The target was a dTTP/UTP pyrophosphatase from Chloroflexota, an enzyme that hydrolyses nucleoside triphosphates.

The target sequence: MSTDTKTHSVVLVLASKSRRRLSIIRNAWPYSFVIKPSTTIEDTPNINETVQAYTSRIALDKIKIISKYKSPQRFFVSADTAVYVDDSILLKPSSDSDALMMLEKLRNKEHIVSTSVSINSVLLDEPIVVNTTTKVRFNNYSFHEMKNYIAACAPLDKSGGYAIQDKKFNFVSKITGCYLNVVGLPMCSLTQQIGKISPDVAKRIKLLSCTACKTNPCNMAENTMEVK

The starting design, an 85-residue minibinder: MKLKIIKELEDGKVFFGKELESGDVFAYFKDIDKAIFLGLSDDFNLSNPEELEEFFKAFGMSEKVLKEFIKFLKEEFPERVKKIL

Computed backbone of the complex, before any changes:
Amino acid sequence: MSTDTKTHSVVLVLASKSRRRLSIIRNAWPYSFVIKPSTTIEDTPNINETVQAYTSRIALDKIKIISKYKSPQRFFVSADTAVYVDDSILLKPSSDSDALMMLEKLRNKEHIVSTSVSINSVLLDEPIVVNTTTKVRFNNYSFHEMKNYIAACAPLDKSGGYAIQDKKFNFVSKITGCYLNVVGLPMCSLTQQIGKISPDVAKRIKLLSCTACKTNPCNMAENTMEVK
Amino acid sequence: MKLKIIKELEDGKVFFGKELESGDVFAYFKDIDKAIFLGLSDDFNLSNPEELEEFFKAFGMSEKVLKEFIKFLKEEFPERVKKIL
């Protein structure tokens, strides 16, 4: 085909292997998009690196790789998520045993979920990075419940050893902040940054309902958006 | 952006092809006027076909269309797909 009766004028390039982020973008992004999944192992945190600095550095590293070839009408987006508890940054577990240890560390405690999102385009001299944190408190689940969750859901691709949207995951007692940040992509923050580059594109993004975002400059959680 | 359509399915509702500048492979869904592109640069690794299936199911690709898309990938990129399996 050399005849192009319709070209997609705006394309998002998602630098993520996360099915959760893909599901969010599929529902929220109104145009076509590119996925560039990777199986490469991400860098570990530096000594004394905060969880916010860590996820920001990783998101920036990903965006630089994926956006080497900028082109008009492409928004390059990367994200990185990590969990922080008791002076420890929790990444993706290496095994079921590691996932158990992480869930034990999180049990009956409050932890921080940090997601950094980076954006690049031809309209930017350098990538934008933004960090969002959400506080999550877990209940006092049993060892049996942990084992059952890991066996049923195999959370080895998820920082902290859990995915809040897993159907058999009922470990949360409280969330303070953006729910979609815990899922892996804080859409209100992303939309706000896209709005600085292209207000028309930002207006078209269908935002998911998220009570955690209602107190920020973005009032989109008050809209009747469905979480899908 | 210049699209080359290579395969048509579902009575003209689904198209597979390549973006000529990047070499990215795509599936286009006419009913929703959206394409999902798979970036096949040197940094991309198709290490697990089940992972691709789950990825495209999250996009909403039907099992029938997904099987055809995997077949299309094998035909267009046999060396990369062989390394997955």

The site combined an exposed target strand, Ser32 to Lys36, with a neighbouring helix bearing Arg19, Leu22 and Arg26, and the loops around them. At the outset, the binder's fourth strand paired with that target strand, while its first helix lay against the target helix. Nothing here was measured in a lab: every structure was modelled, and every effect was called from computation.

## Round 1: position 37

We begin in the binder's fourth strand, with phenylalanine 37 to leucine. The predicted hold on the target became tighter. Phe37 had rested against target Phe33 and Val34 and made backbone hydrogen bonds with Phe33 and Ile35. Leucine kept those bonds, but its side chain met only Val34, and the binder's N-terminus gained contacts with the target's. A smaller aliphatic group may have sat more easily beside the paired strands. This variant became the current lead.

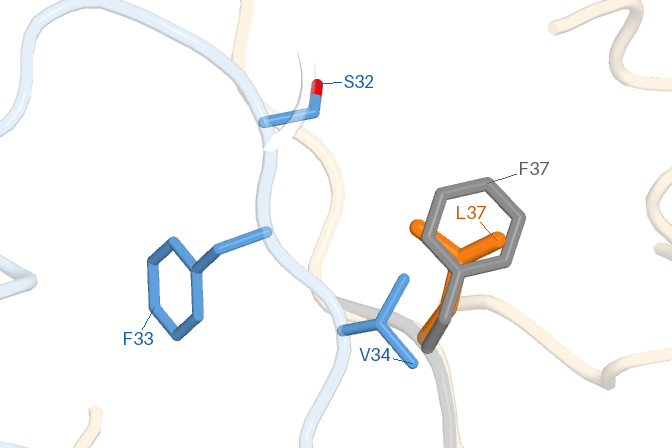
Phenylalanine 37 to leucine near target Ser32, Phe33 and Val34, with the old side chain gray, the new one orange and target residues blue. Only one of the repeated predictions is pictured each time, with dashes for its possible hydrogen bonds; some don't hold up in repeat predictions, and the text doesn't count them.

## Round 2: position 39

The glycine 39 to leucine variant, set against the current lead, was a weaker predicted binder. Further along the same strand, glycine had offered only a backbone hydrogen bond to target Ile35. Leucine kept it and reached target Lys36, but the binder shifted and the new N-terminal contacts disappeared. In this setting, the extra bulk apparently required a less favorable pose. The mutation was set aside.

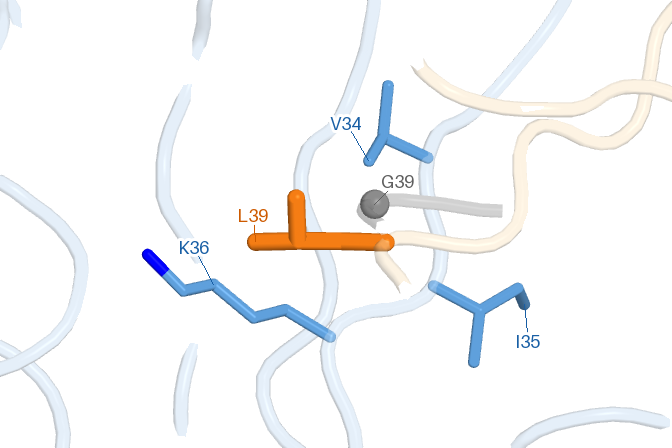
Glycine 39 to leucine, with target Val34, Ile35 and Lys36.

## Round 3: position 44

The phenylalanine 44 to tyrosine variant was predicted to bind about as well as the current lead. From a binder loop, Phe44 had leaned on target Ile35 and Pro37. Tyrosine, with its added hydroxyl, found no stable partner, and the N-terminal contacts were lost here too. That suggested neither set of contacts was essential. Phenylalanine stayed.

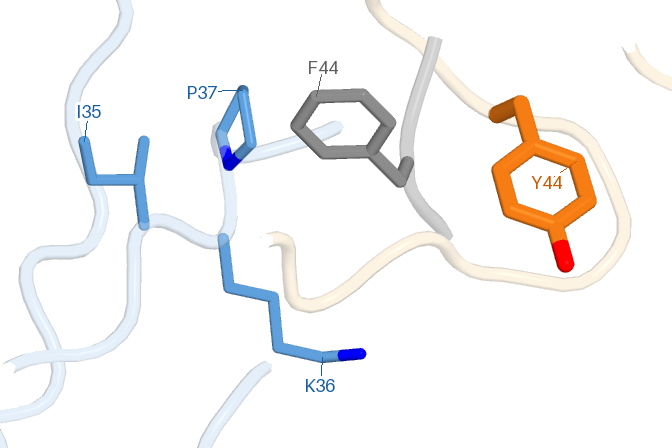
Phenylalanine 44 to tyrosine, with target Ile35, Lys36 and Pro37.

## Round 4: positions 33, 36 and 44

The binder with aspartate 33 to leucine, isoleucine 36 to leucine and phenylalanine 44 to tyrosine underperformed the current lead by a wide predicted margin. Its loop residue Asp33 had formed a salt bridge with target Lys6, and its strand residue Ile36 had touched target Phe33 and Ile35. Now the complex could not be modelled reliably. Tyr44 had been tolerated alone, but the other mutations and the combination could not be told apart as causes. None was kept.

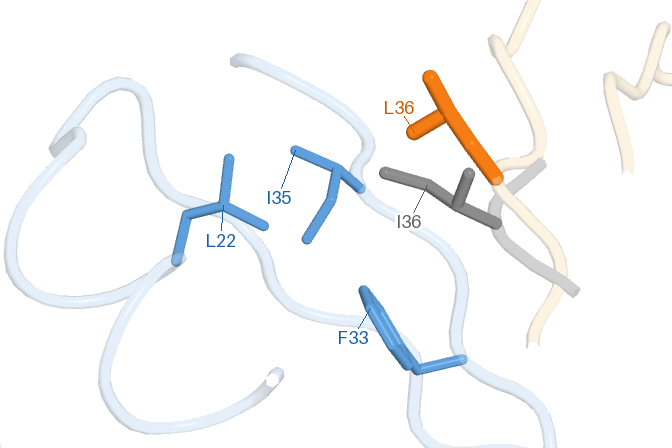
Isoleucine 36 to leucine, with target Leu22, Phe33 and Ile35.

## Round 5: position 36

Where isoleucine 36 to glycine was made, predicted affinity climbed. Isoleucine had lain against target Phe33 and Ile35, whereas glycine only grazed Phe33. The N-terminal contacts went, but binder Asp24 gained a salt bridge with target Lys36, binder Leu38 reached target Pro37, and binder Phe55 reached target Arg19. Glycine is usually a poor strand former, yet removing the side chain may have let its neighbours settle against the target. This became the current lead.

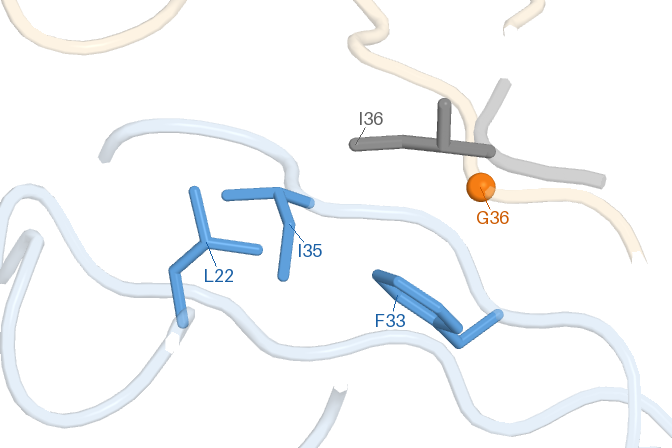
Isoleucine 36 to glycine, with target Leu22, Phe33 and Ile35.

## Round 6: position 39

Relative to the current lead, glycine 39 to leucine was now predicted to bind better. Leucine again preserved the backbone bond to target Ile35, but this time it lay across both Val34 and Lys36, with no shift in pose. The only sequence difference from round 2 was binder Gly36, which presumably let the strand accommodate the added bulk. A mutation's effect, then, can reverse with its background. Leu39 was carried forward.

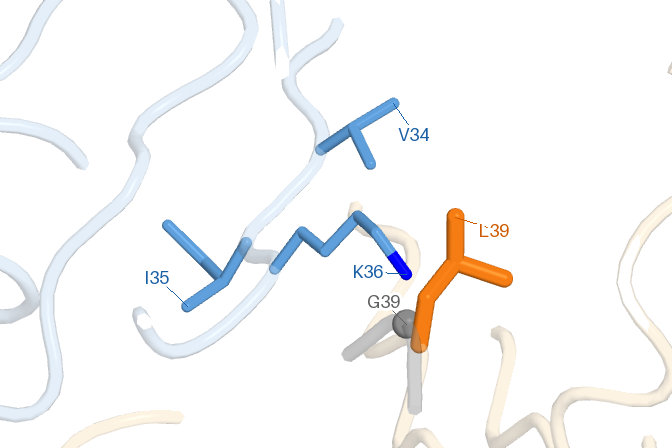
Glycine 39 to leucine in the Gly36 background, with target Val34, Ile35 and Lys36.

## Round 7: position 31

Next came aspartate 31 to glutamate, in the binder's third strand, and the predicted hold tightened. Aspartate had made no lasting contact with the target, while glutamate formed a salt bridge with target Arg26. The charge was the same, so the likely explanation was reach: an extra methylene brought the carboxylate within range. Glu31 joined the current lead.

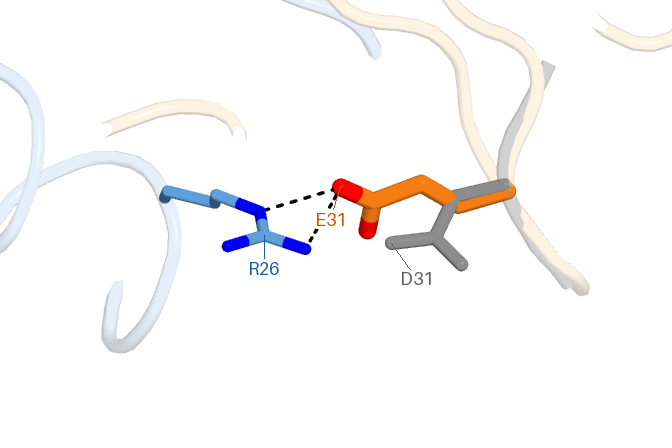
Aspartate 31 to glutamate, with target Arg26.

## Round 8: position 54

The glutamate 54 to phenylalanine variant was a weaker predicted binder than the current lead. Both side chains, projecting from the binder's first helix, lay against target Arg19, but the neighbouring binder Phe55 now lost touch with target Leu22. The bulky ring may have disturbed how the helices met. Glutamate stayed.

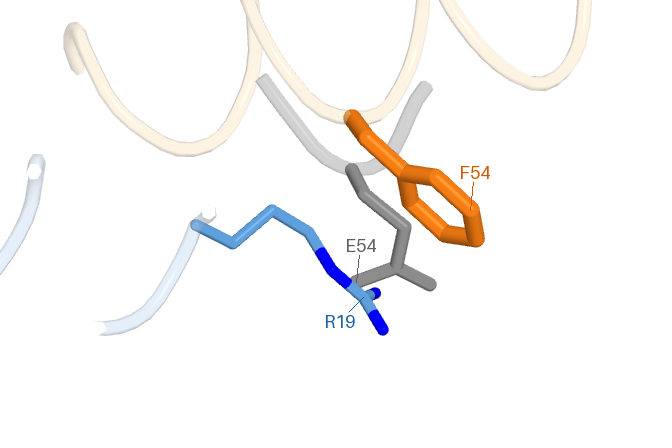
Glutamate 54 to phenylalanine, with target Arg19.

## Round 9: positions 32, 34 and 52

The variant combining isoleucine 32 to proline, lysine 34 to arginine and leucine 52 to phenylalanine was predicted to bind better. Binder positions 32, in a loop, and 52, in the first helix, had no consistent target contact before or after. In the fourth strand, Arg34 kept lysine's hydrogen bonds to the backbone of target Arg26 and Trp29 and its contact with Tyr31. It also reached target Phe33, though its charge sat near that of Arg26.

Elsewhere, binder Phe55 gained target Ser18, while binder Ala58 lost a hydrogen bond to Arg26 and binder Phe59 lost Leu22. No single mutation could be credited, and all three entered the current lead.

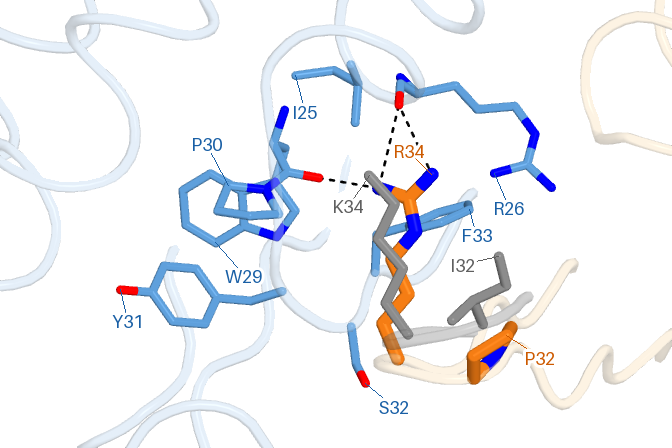
Lysine 34 to arginine and isoleucine 32 to proline, with target Ile25, Arg26 and Trp29 through Phe33.

## Round 10: position 43

The binder with aspartate 43 to arginine matched the current lead in predicted binding. This loop position touched target Thr39 with either side chain. Reversing the charge seemed to matter little beside an uncharged partner, and aspartate was retained.

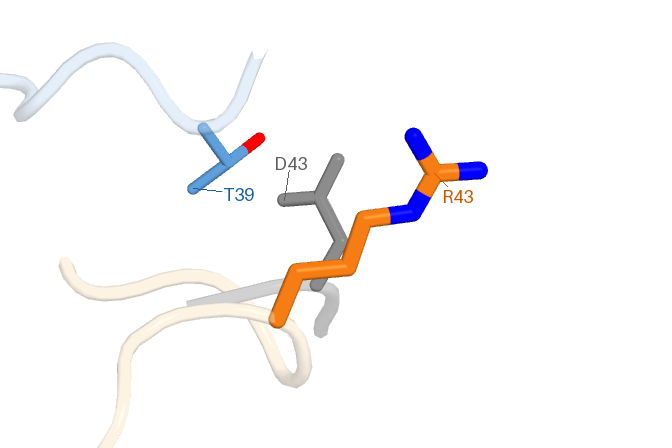
Aspartate 43 to arginine, with target Thr39.

## Round 11: position 54

Where glutamate 54 to glutamine was made, predicted affinity was preserved. Glutamine rested against target Arg19 just as glutamate had. Taken with round 8, this suggested that a flexible, polar side chain mattered more here than a negative charge. The current lead was unchanged.

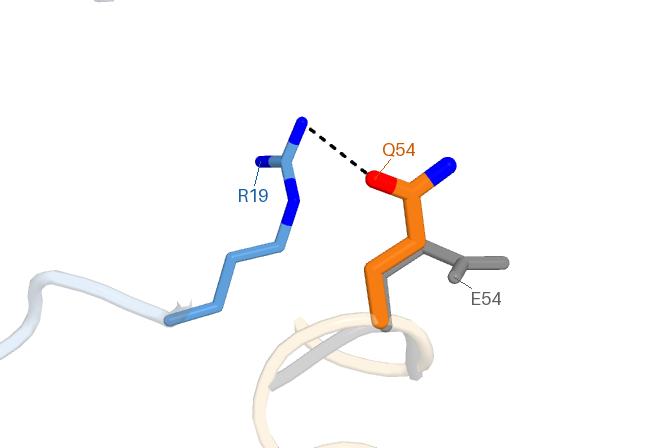
Glutamate 54 to glutamine, with target Arg19.

## Round 12: position 34

Relative to the current lead, arginine 34 to glutamine was expected to bind far worse. The hydrogen bonds to the backbone of target Arg26 and Trp29 vanished, as did the contacts with Tyr31 and Phe33. The binder adopted a different pose, in which Gln34 merely brushed target Lys36. Lysine and arginine are both long, positive donors suited to backbone carbonyls, and the shorter, neutral glutamine probably could not anchor the binder in their place. Arginine stayed.

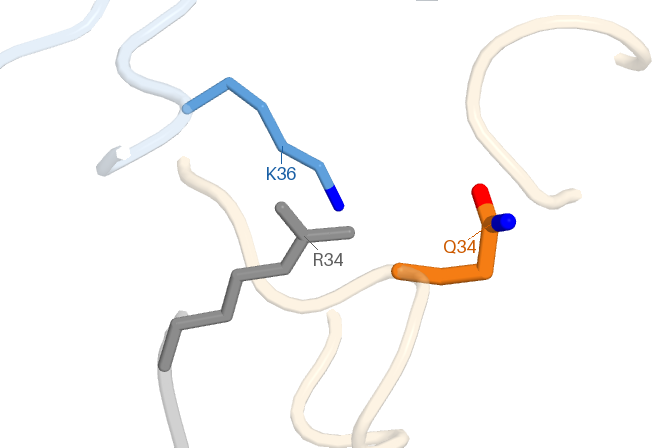
Arginine 34 to glutamine near target Lys36, with the old binder laid onto the new pose.

## Round 13: position 41

We turn to serine 41 to proline, in the loop after the binder's fourth strand. The predicted hold was neither tighter nor looser. Proline made fuller contact with target Lys36 than serine had, and binder Asp43 gained a hydrogen bond to target Thr39, but binder Leu38 lost target Pro37. These changes may have cancelled out, and serine was kept.

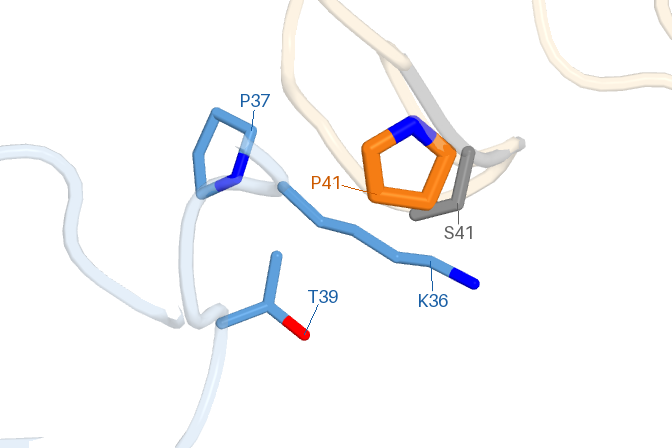
Serine 41 to proline, with target Lys36, Pro37 and Thr39.

## Round 14: position 37

The leucine 37 to tyrosine variant, set against the current lead, was a weaker predicted binder. Tyrosine kept the backbone bonds to target Phe33 and Ile35 and the contact with Val34. Further away, binder Arg34, Asp43 and Ala58 gained interactions, but the binder's helix lost contacts with target Ser18, Arg19 and Ile35. As in round 1, leucine was preferred to an aromatic ring, perhaps because a ring changed how the whole binder sat. Leucine remained.

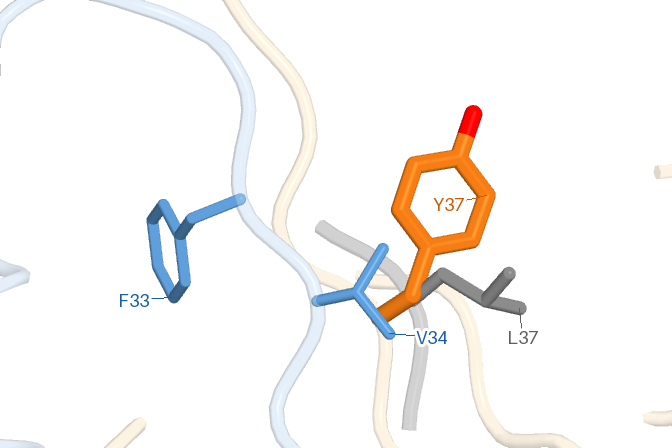
Leucine 37 to tyrosine, with target Phe33 and Val34.

## Round 15: positions 34, 55 and 59

The variant with arginine 34 to leucine, phenylalanine 55 to isoleucine and phenylalanine 59 to arginine was predicted to bind far worse. In the binder's helix, Phe55 had spanned target Lys17 to Arg19, Leu22, Ile35 and Pro37, while Phe59 had covered target Phe33 and Ile35 and bonded through its backbone to Arg26. No trustworthy arrangement emerged for the variant. Leucine could not make Arg34's side-chain hydrogen bonds, isoleucine offered less surface, and arginine put charge on a nonpolar patch. Any of these might have been responsible, and all were discarded.

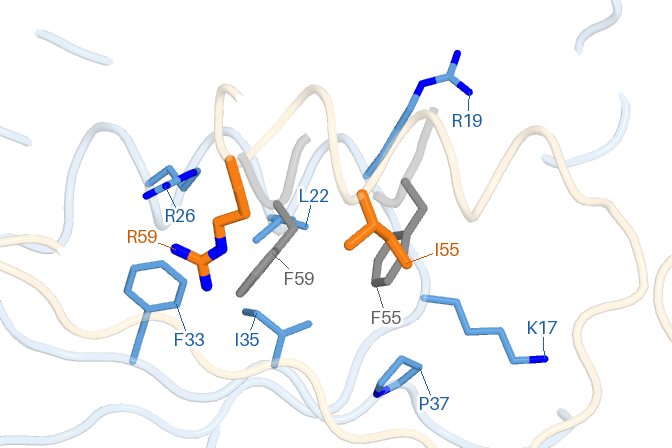
Phenylalanine 55 to isoleucine and phenylalanine 59 to arginine, laid onto the earlier design's pose, with target Lys17, Arg19, Leu22, Arg26, Phe33, Ile35 and Pro37.

## What the target wanted

The best design came from round 9 and carried Glu31, Pro32, Arg34, Gly36, Leu37, Leu39 and Phe52. Its interface was modelled with confidence, and it was predicted to bind far better than the starting design.

The final sequence: MKLKIIKELEDGKVFFGKELESGDVFAYFKEPDRAGLLLLSDDFNLSNPEEFEEFFKAFGMSEKVLKEFIKFLKEEFPERVKKIL

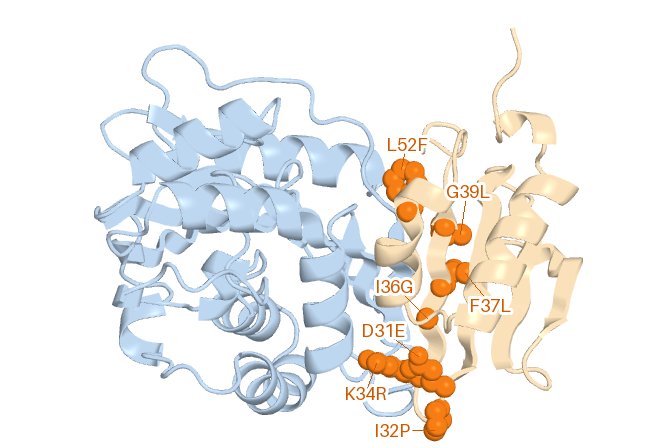
The whole final complex, with the target pale blue, the binder pale orange and side chains that differ from the start shown as orange spheres.

So what did the predictions favor? At the centre was backbone pairing of binder positions 35, 37 and 39 with target Phe33 and Ile35. That strand did best with glycine at 36, leucine at 37 and, once Gly36 was present, leucine at 39. Binder position 34 called for a long, positive hydrogen-bond donor facing the backbone of target Arg26 and Trp29, and position 31 for glutamate long enough to reach Arg26's charge. Binder Asp24 paired with target Lys36, and binder Phe55 and Phe59 covered the nonpolar surface between the target's helix and strand, though none of these three was tested alone.

Binder positions 41, 43 and 44 tolerated the replacements tried, and 54 accepted either glutamate or glutamine. The predictions argued against aromatic rings at 37 or 54, leucine at 39 alongside Ile36, glutamine at 34, and giving up Arg34 and both helix phenylalanines together.